The site considered here, on holo-[acyl-carrier-protein] synthase from Alicyclobacillaceae, poses a problem of mixed chemistry. Acidic residues, several arginines and hydrophobic side chains share one surface, so a binder must cover nonpolar patches while accommodating charges of both signs. The binder is a nanobody, and both chains are numbered sequentially rather than by an antibody scheme. All structures and binding outcomes are computed predictions, with no measured affinities behind them.

Target: MSAEGETGVILGMGTDVVEIHRIRQAYERYGERLLLRVLAPGELAAAARMVEPRRIEYLAGRFAAKEALAKAAGMGLGRLRMAAVEVRLTPSGLTAVWLDAGMAQAFAGEAWHVSIAHGRTVAVATAIRERRDGAETSGRART

Starting binder: QVQLVESGGGLVQPGRSLRLSCAASGYPIELSSVAWYRQAPGKQRELVASISFHGRTKYADSVKGRFTISRDNGKNTVYLQMNSLKPEDTAVYYCNVPDLDYWGQGTQVTVSS

Computed backbone of the complex, before any changes:
Amino acid sequence: MSAEGETGVILGMGTDVVEIHRIRQAYERYGERLLLRVLAPGELAAAARMVEPRRIEYLAGRFAAKEALAKAAGMGLGRLRMAAVEVRLTPSGLTAVWLDAGMAQAFAGEAWHVSIAHGRTVAVATAIRERRDGAETSGRART
Amino acid sequence: QVQLVESGGGLVQPGRSLRLSCAASGYPIELSSVAWYRQAPGKQRELVASISFHGRTKYADSVKGRFTISRDNGKNTVYLQMNSLKPEDTAVYYCNVPDLDYWGQGTQVTVSS
Repeated sequence: MSAEGETGVILGMGTDVVEIHRIRQAYERYGERLLLRVLAPGELAAAARMVEPRRIEYLAGRFAAKEALAKAAGMGLGRLRMAAVEVRLTPSGLTAVWLDAGMAQAFAGEAWHVSIAHGRTVAVATAIRERRDGAETSGRART
Repeated sequence: QVQLVESGGGLVQPGRSLRLSCAASGYPIELSSVAWYRQAPGKQRELVASISFHGRTKYADSVKGRFTISRDNGKNTVYLQMNSLKPEDTAVYYCNVPDLDYWGQGTQVTVSS
């Protein structure tokens, strides 16, 4: 809010927690269809190389991360198509790669930071949305 | 294919109650956020109540204290308990899972006085 802090602006933040057993139960019922709804193609390839319980933990982490991303994006209830965003590892940590063309354009020039942690029973994720210096957000300008 | 089926509407007198059901098939409602919307004739569709996959609920100001959204994961069903109904609650009620592109025919609620 201050005019003094112009090197970068946090536009949003989100955190989410998911119980791993809920992911496991859904996967037992829906199998590959659940993976296809939650995971982007690169994430599907990674999950294909995993065995249980790691695959379920990975899926739970990605689910939580994409919920956190939706919150950081200011998106309404469940509006993010999870398979259309990849949580990708880079040298500086996890980021979001927006595969949907409309979302990629809407978030052009922004940086996304993701962190995922697992406990014994839960996966937790945090997402931070950042605009680089000098940019104005104009999300409300379109009609 | 995922399907959502609304039921439980009807004609009731003011002050009475109804319970609406939204039964889902083909998708675990447990991992979904679910919302009830309503649309009165000549008006825009409005959010009434929502429940996140965590179980957190939100309500429109006009229904707080009177309506309760809940979920039964065993039946893959979301409910809207509507108490103390008023004539202004008259509308077609729709349930929606936001990542589904489906607005069925809904269920009519008519509160006549």

Initially, binder P28 rests on target A26 and Y30, and binder L31 on target I23, A26, L34 and F63. In CDR2, F53 lies against target V18, F63 and E67, while H54 hydrogen-bonds to target D16 and V17. In CDR3, D99 forms a salt bridge with target R37. Each mutant is compared with its parent, the best design up to that point.

The predicted consequence of D99R is greatly strengthened binding. The CDR3 side chain gives up target R37 for a salt bridge with target E67 and hydrogen bonds to the backbone of target G76 and G78. The residue also packs against target M82 and pairs with it backbone to backbone. Arginine's reach and multiple hydrogen-bond donors probably suit this combination of carboxylate and loop backbone. This mutant becomes the parent.

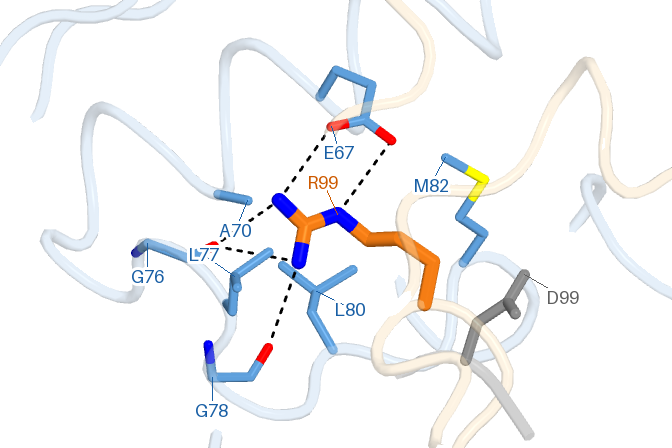
D99R near target E67, G76, G78 and M82, with the old side chain gray, the new one orange and target residues blue. The close-ups each come from a single predicted structure, whose polar contacts are dashed; some don't hold up in repeat predictions, and the text doesn't count them.

Computationally, L31I/F53L/R99Y binds far less favorably than the parent and has no reliable pose. All three original residues touch target side chains, and tyrosine cannot reproduce the salt bridge to target E67, but their separate effects are unresolved.

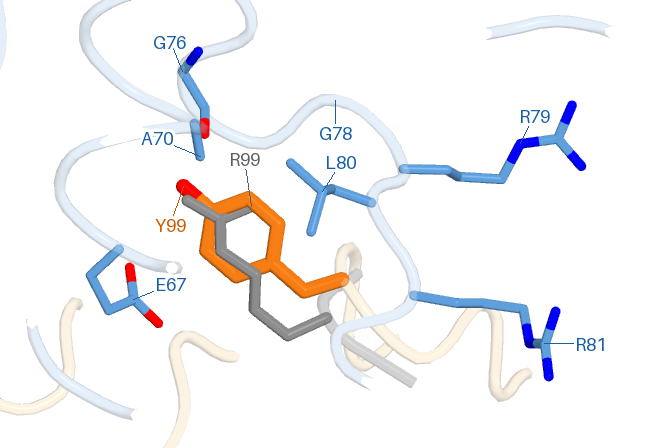
R99Y overlaid on the parent's pose near target E67, G76 and G78.

With S32A/F53H/L100I in place, the binder is predicted to outbind the parent. Binder H53 keeps the phenylalanine's packing on target D16, V18, F63 and E67 and adds hydrogen bonds to target D16 and R22, so a polar ring may better suit this partly charged surface. Binder I100 contacts target R37 as leucine did, and position 32 has no persistent contact before or after. All three are carried forward, with none individually credited.

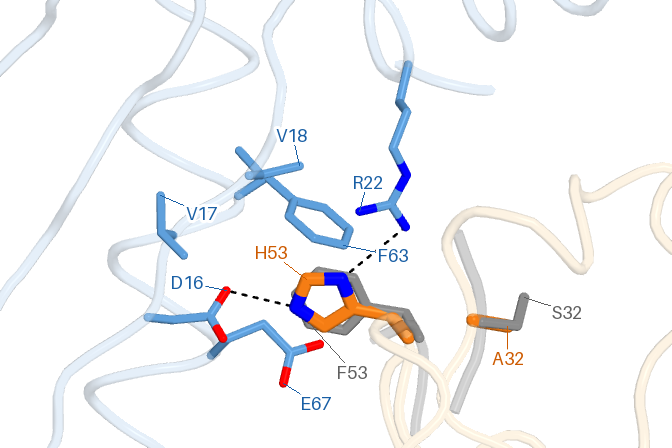
F53H and S32A, with target D16, V18, R22, F63 and E67.

For L31P/V34I/H53F/P98W, the computed verdict is a severely impaired binder that cannot be placed with confidence. Proline may distort CDR1 where leucine covered the target's hydrophobic patch, and tryptophan may crowd target L77, G78 and R79, against which binder P98 lay.

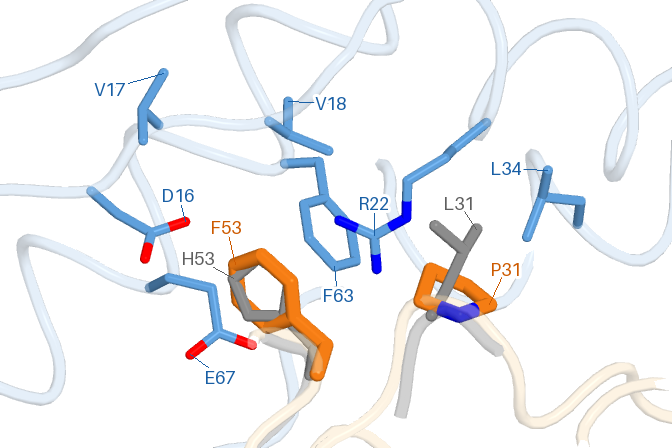
H53F and L31P overlaid on the parent's pose near target D16, R22, L34 and F63.

The predicted affinity of S33F/P98V/R99N sinks below the parent's. Binder F33 gains packing on target L77, but V98 loses the proline's backbone hydrogen bond to target L80. Binder N99 still hydrogen-bonds to target E67 and M82, yet lacks the salt bridge and the bonds to target G76 and G78, plausibly because it is short and neutral.

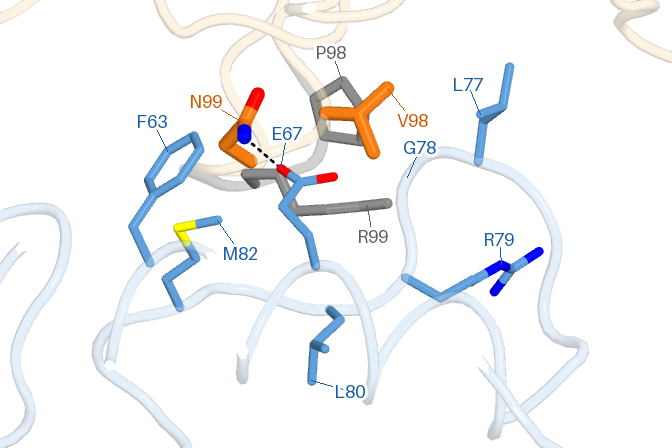
R99N and P98V, with target E67, G78, L80 and M82.

S52N/H53F/G55D/R99D results in greatly weakened predicted binding. Binder D99 returns to target R37, abandoning E67 and the neighboring loop, and binder F53 lacks the histidine's side-chain hydrogen bonds. Binder positions 52 and 55 make no lasting contact in either form.

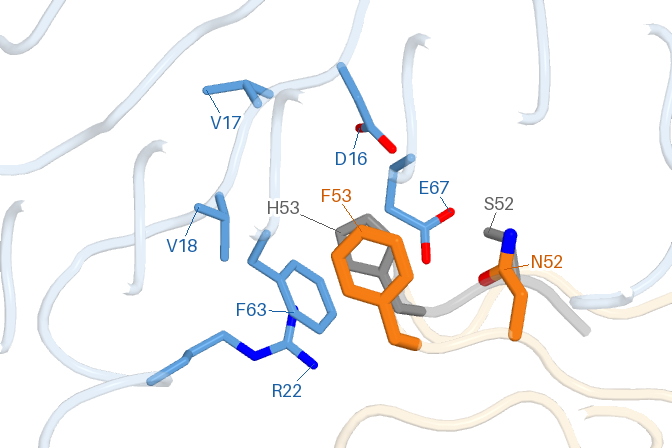
H53F and S52N, with target D16, R22, F63 and E67.

In the calculation, R99D alone compares very unfavorably with the parent and yields no dependable pose. This isolates binder position 99: a short carboxylate presumably can neither pair with target E67 nor donate the arginine's hydrogen bonds to the target loop.

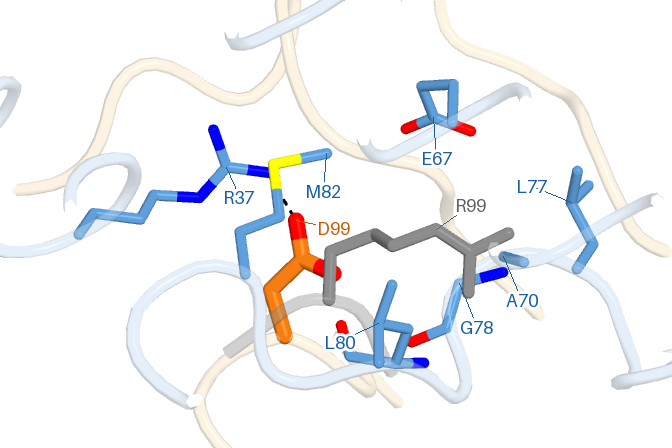
R99D, with target R37, E67, G78 and M82.

With G26L/P28Y/S33I/H54V, the modelled binder falls far short of the parent, and its pose shifts. Binder L26 reaches target R33, but Y28 retains only target Y30 of the proline's three partners. Binder V54 loses the hydrogen bond to the target V17 backbone, while I33, like serine, only grazes the target. The bulkier CDR1 may unseat the binder.

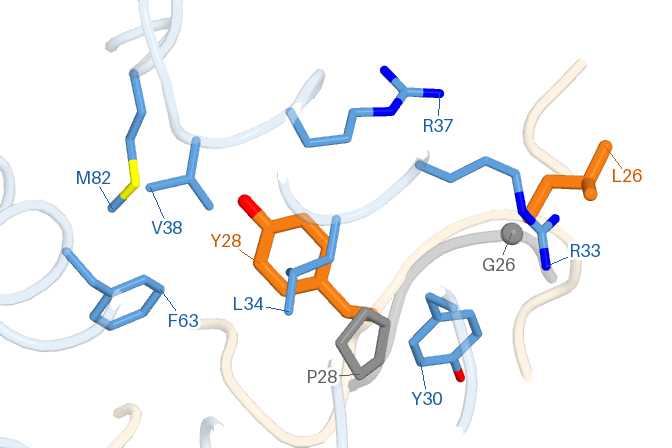
P28Y and G26L, with target Y30, R33 and L34.

Y27S/R99E/Y102I is judged a badly impaired binder by prediction, with no trustworthy pose. It removes two tyrosines that contact target R37 and puts an acid where arginine paired with target E67. Either change could be costly.

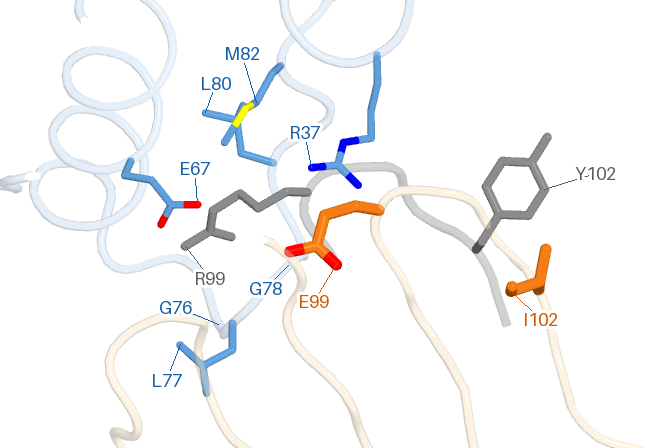
R99E and Y102I, with target R37, E67 and G78.

The computed affinity of S33F/S52N/R56N/P98V rises above the parent's. Binder F33 only brushes target E67, and positions 52 and 56 have no steady partner before or after. Binder V98 keeps only target R79 among the proline's contacts, while binder E30 gains a salt bridge with target R22. These contacts do not readily explain the improvement. S33F/P98V also accompanied R99N, which suggests that losing arginine caused that earlier decline. All four substitutions enter the parent.

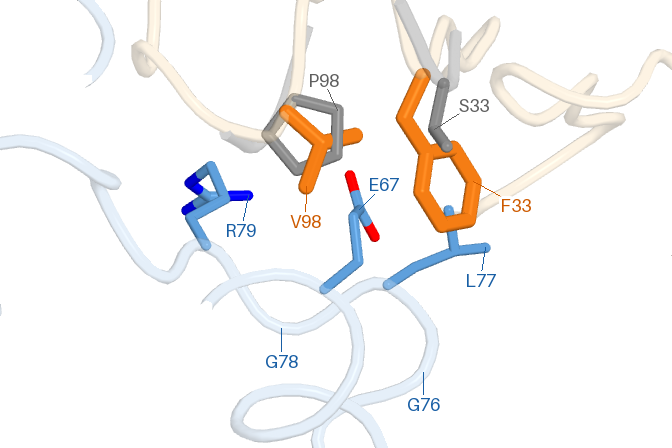
P98V and S33F, with target E67, L77 and R79.

The expected consequence of N52S/H53F/R99D/I100L is much weaker binding, and no firm pose emerges. These reversions remove the binder's hydrogen-bonding ring beside target D16 and its salt bridge to target E67. R99D, already damaging alone, could be sufficient.

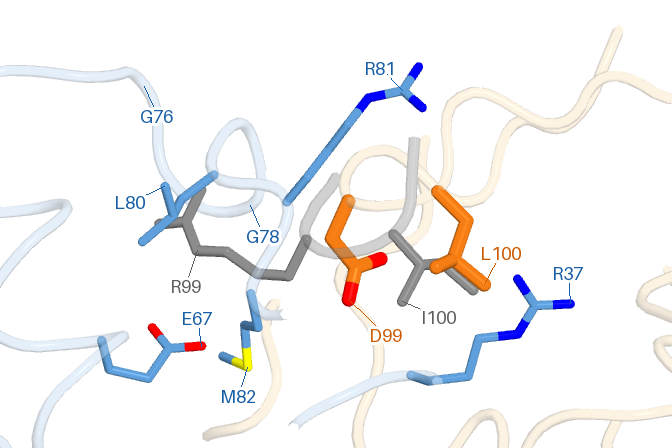
R99D and I100L, with target R37, E67 and M82.

Computationally, Y27F/F33R/H53N/D101E binds far worse than the parent, and its placement is uncertain. Asparagine lacks the ring with which binder H53 covers target F63, and glutamate lengthens the binder acid paired with target R79. Seemingly conservative changes may disturb such geometry, though none is isolated.

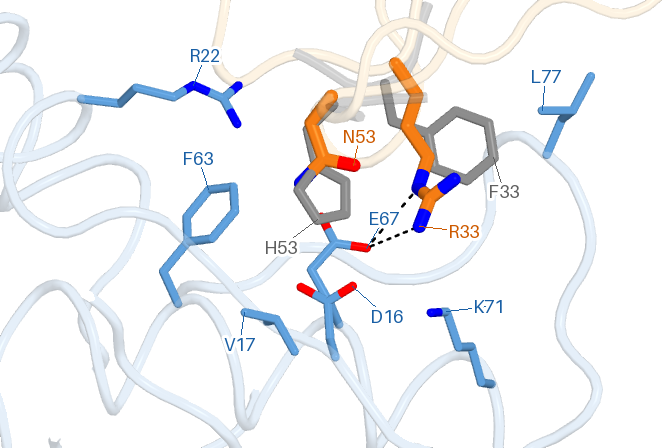
H53N and F33R, with target D16, R22, F63 and E67.

With Y27Q/V98F/D101F/Y102W in place, the binder is predicted to underperform the parent by a wide margin, without a settled pose. Both binder tyrosines on target R37 are replaced, and two phenylalanines are introduced beside target R79, removing its salt-bridge partner.

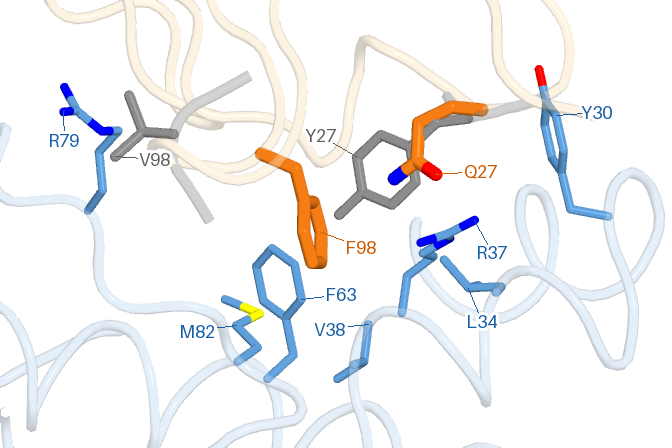
V98F and Y27Q overlaid on the parent's pose near target Y30, R37 and R79.

For G26Y/P28I/N96Q, the predicted verdict is strong impairment, with no convincing pose. Binder G26 and N96 make only marginal contacts, whereas P28 sits on target A26, Y30 and L34. Replacing glycine and proline together may alter the shape of CDR1.

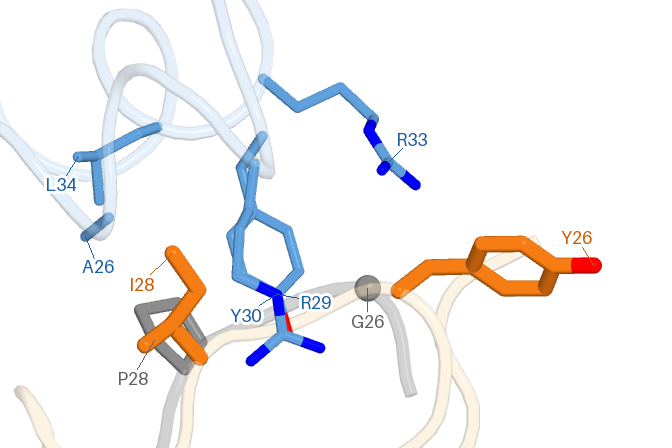
P28I and G26Y overlaid on the parent's pose near target A26, Y30, R33 and L34.

The modelled affinity of Y27W/L31S/V98F/R99Y drops far below the parent's, and the pose is unresolved. Serine offers little to target I23, A26 and F63, which binder L31 covered, and target E67 again loses its cationic partner.

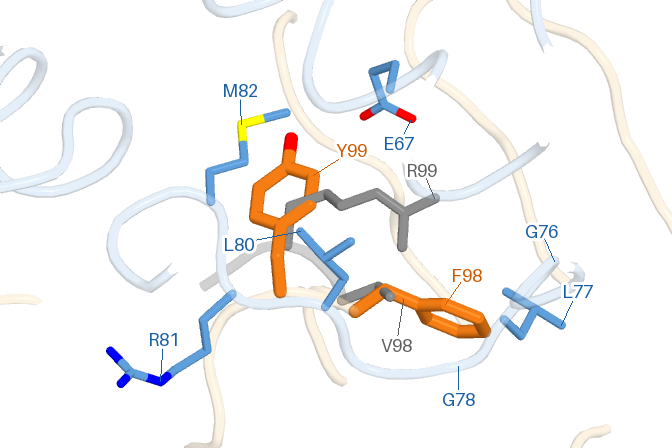
R99Y and V98F overlaid on the parent's pose near target E67, G78 and M82.

Y27L alone results in greatly weakened predicted binding. Binder L27 makes a backbone hydrogen bond to target Y30 but loses the tyrosine's packing on target R37. Binder Y102 also loses its contacts with that arginine, and binder E30 its packing on target R22. Tyrosine 27 therefore seems to support neighboring contacts as well as its own, perhaps by holding the target's guanidinium group against its ring.

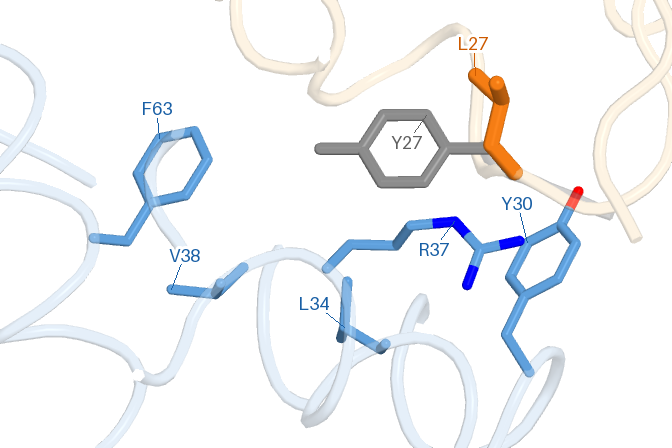
Y27L, with target Y30, L34 and R37.

The best design overall carries S32A/S33F/S52N/F53H/R56N/P98V/D99R/L100I. It has a confidently modelled interface and is predicted to bind far better than the starting nanobody.

Final binder: QVQLVESGGGLVQPGRSLRLSCAASGYPIELAFVAWYRQAPGKQRELVASINHHGNTKYADSVKGRFTISRDNGKNTVYLQMNSLKPEDTAVYYCNVVRIDYWGQGTQVTVSS

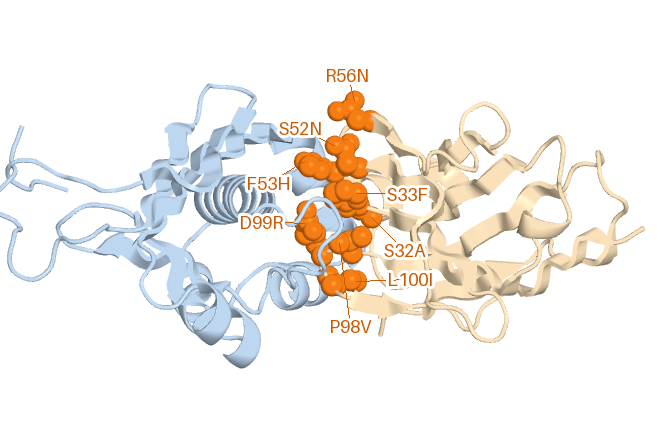
The final complex, with the target pale blue, the binder pale orange and side chains that differ from the start as orange spheres.

Against this target, the predictions most clearly favor arginine at binder position 99, reaching target E67 and the loop backbone, and tyrosine at 27, lying on target R37. Single substitutions support both. Evidence from combined substitutions and modelled contacts also favors hydrogen-bonding rings at binder positions 53 and 54 near target D16, and compact P28 and hydrophobic L31 against the target's helices. The binder meets the target's arginines with acids and tyrosine: E30 at R22, D101 at R79 and Y102 at R37. The predictions disfavor acidic or neutral replacements at binder position 99 and loss of Y27, and more tentatively, added bulk at 26, 28 or 98.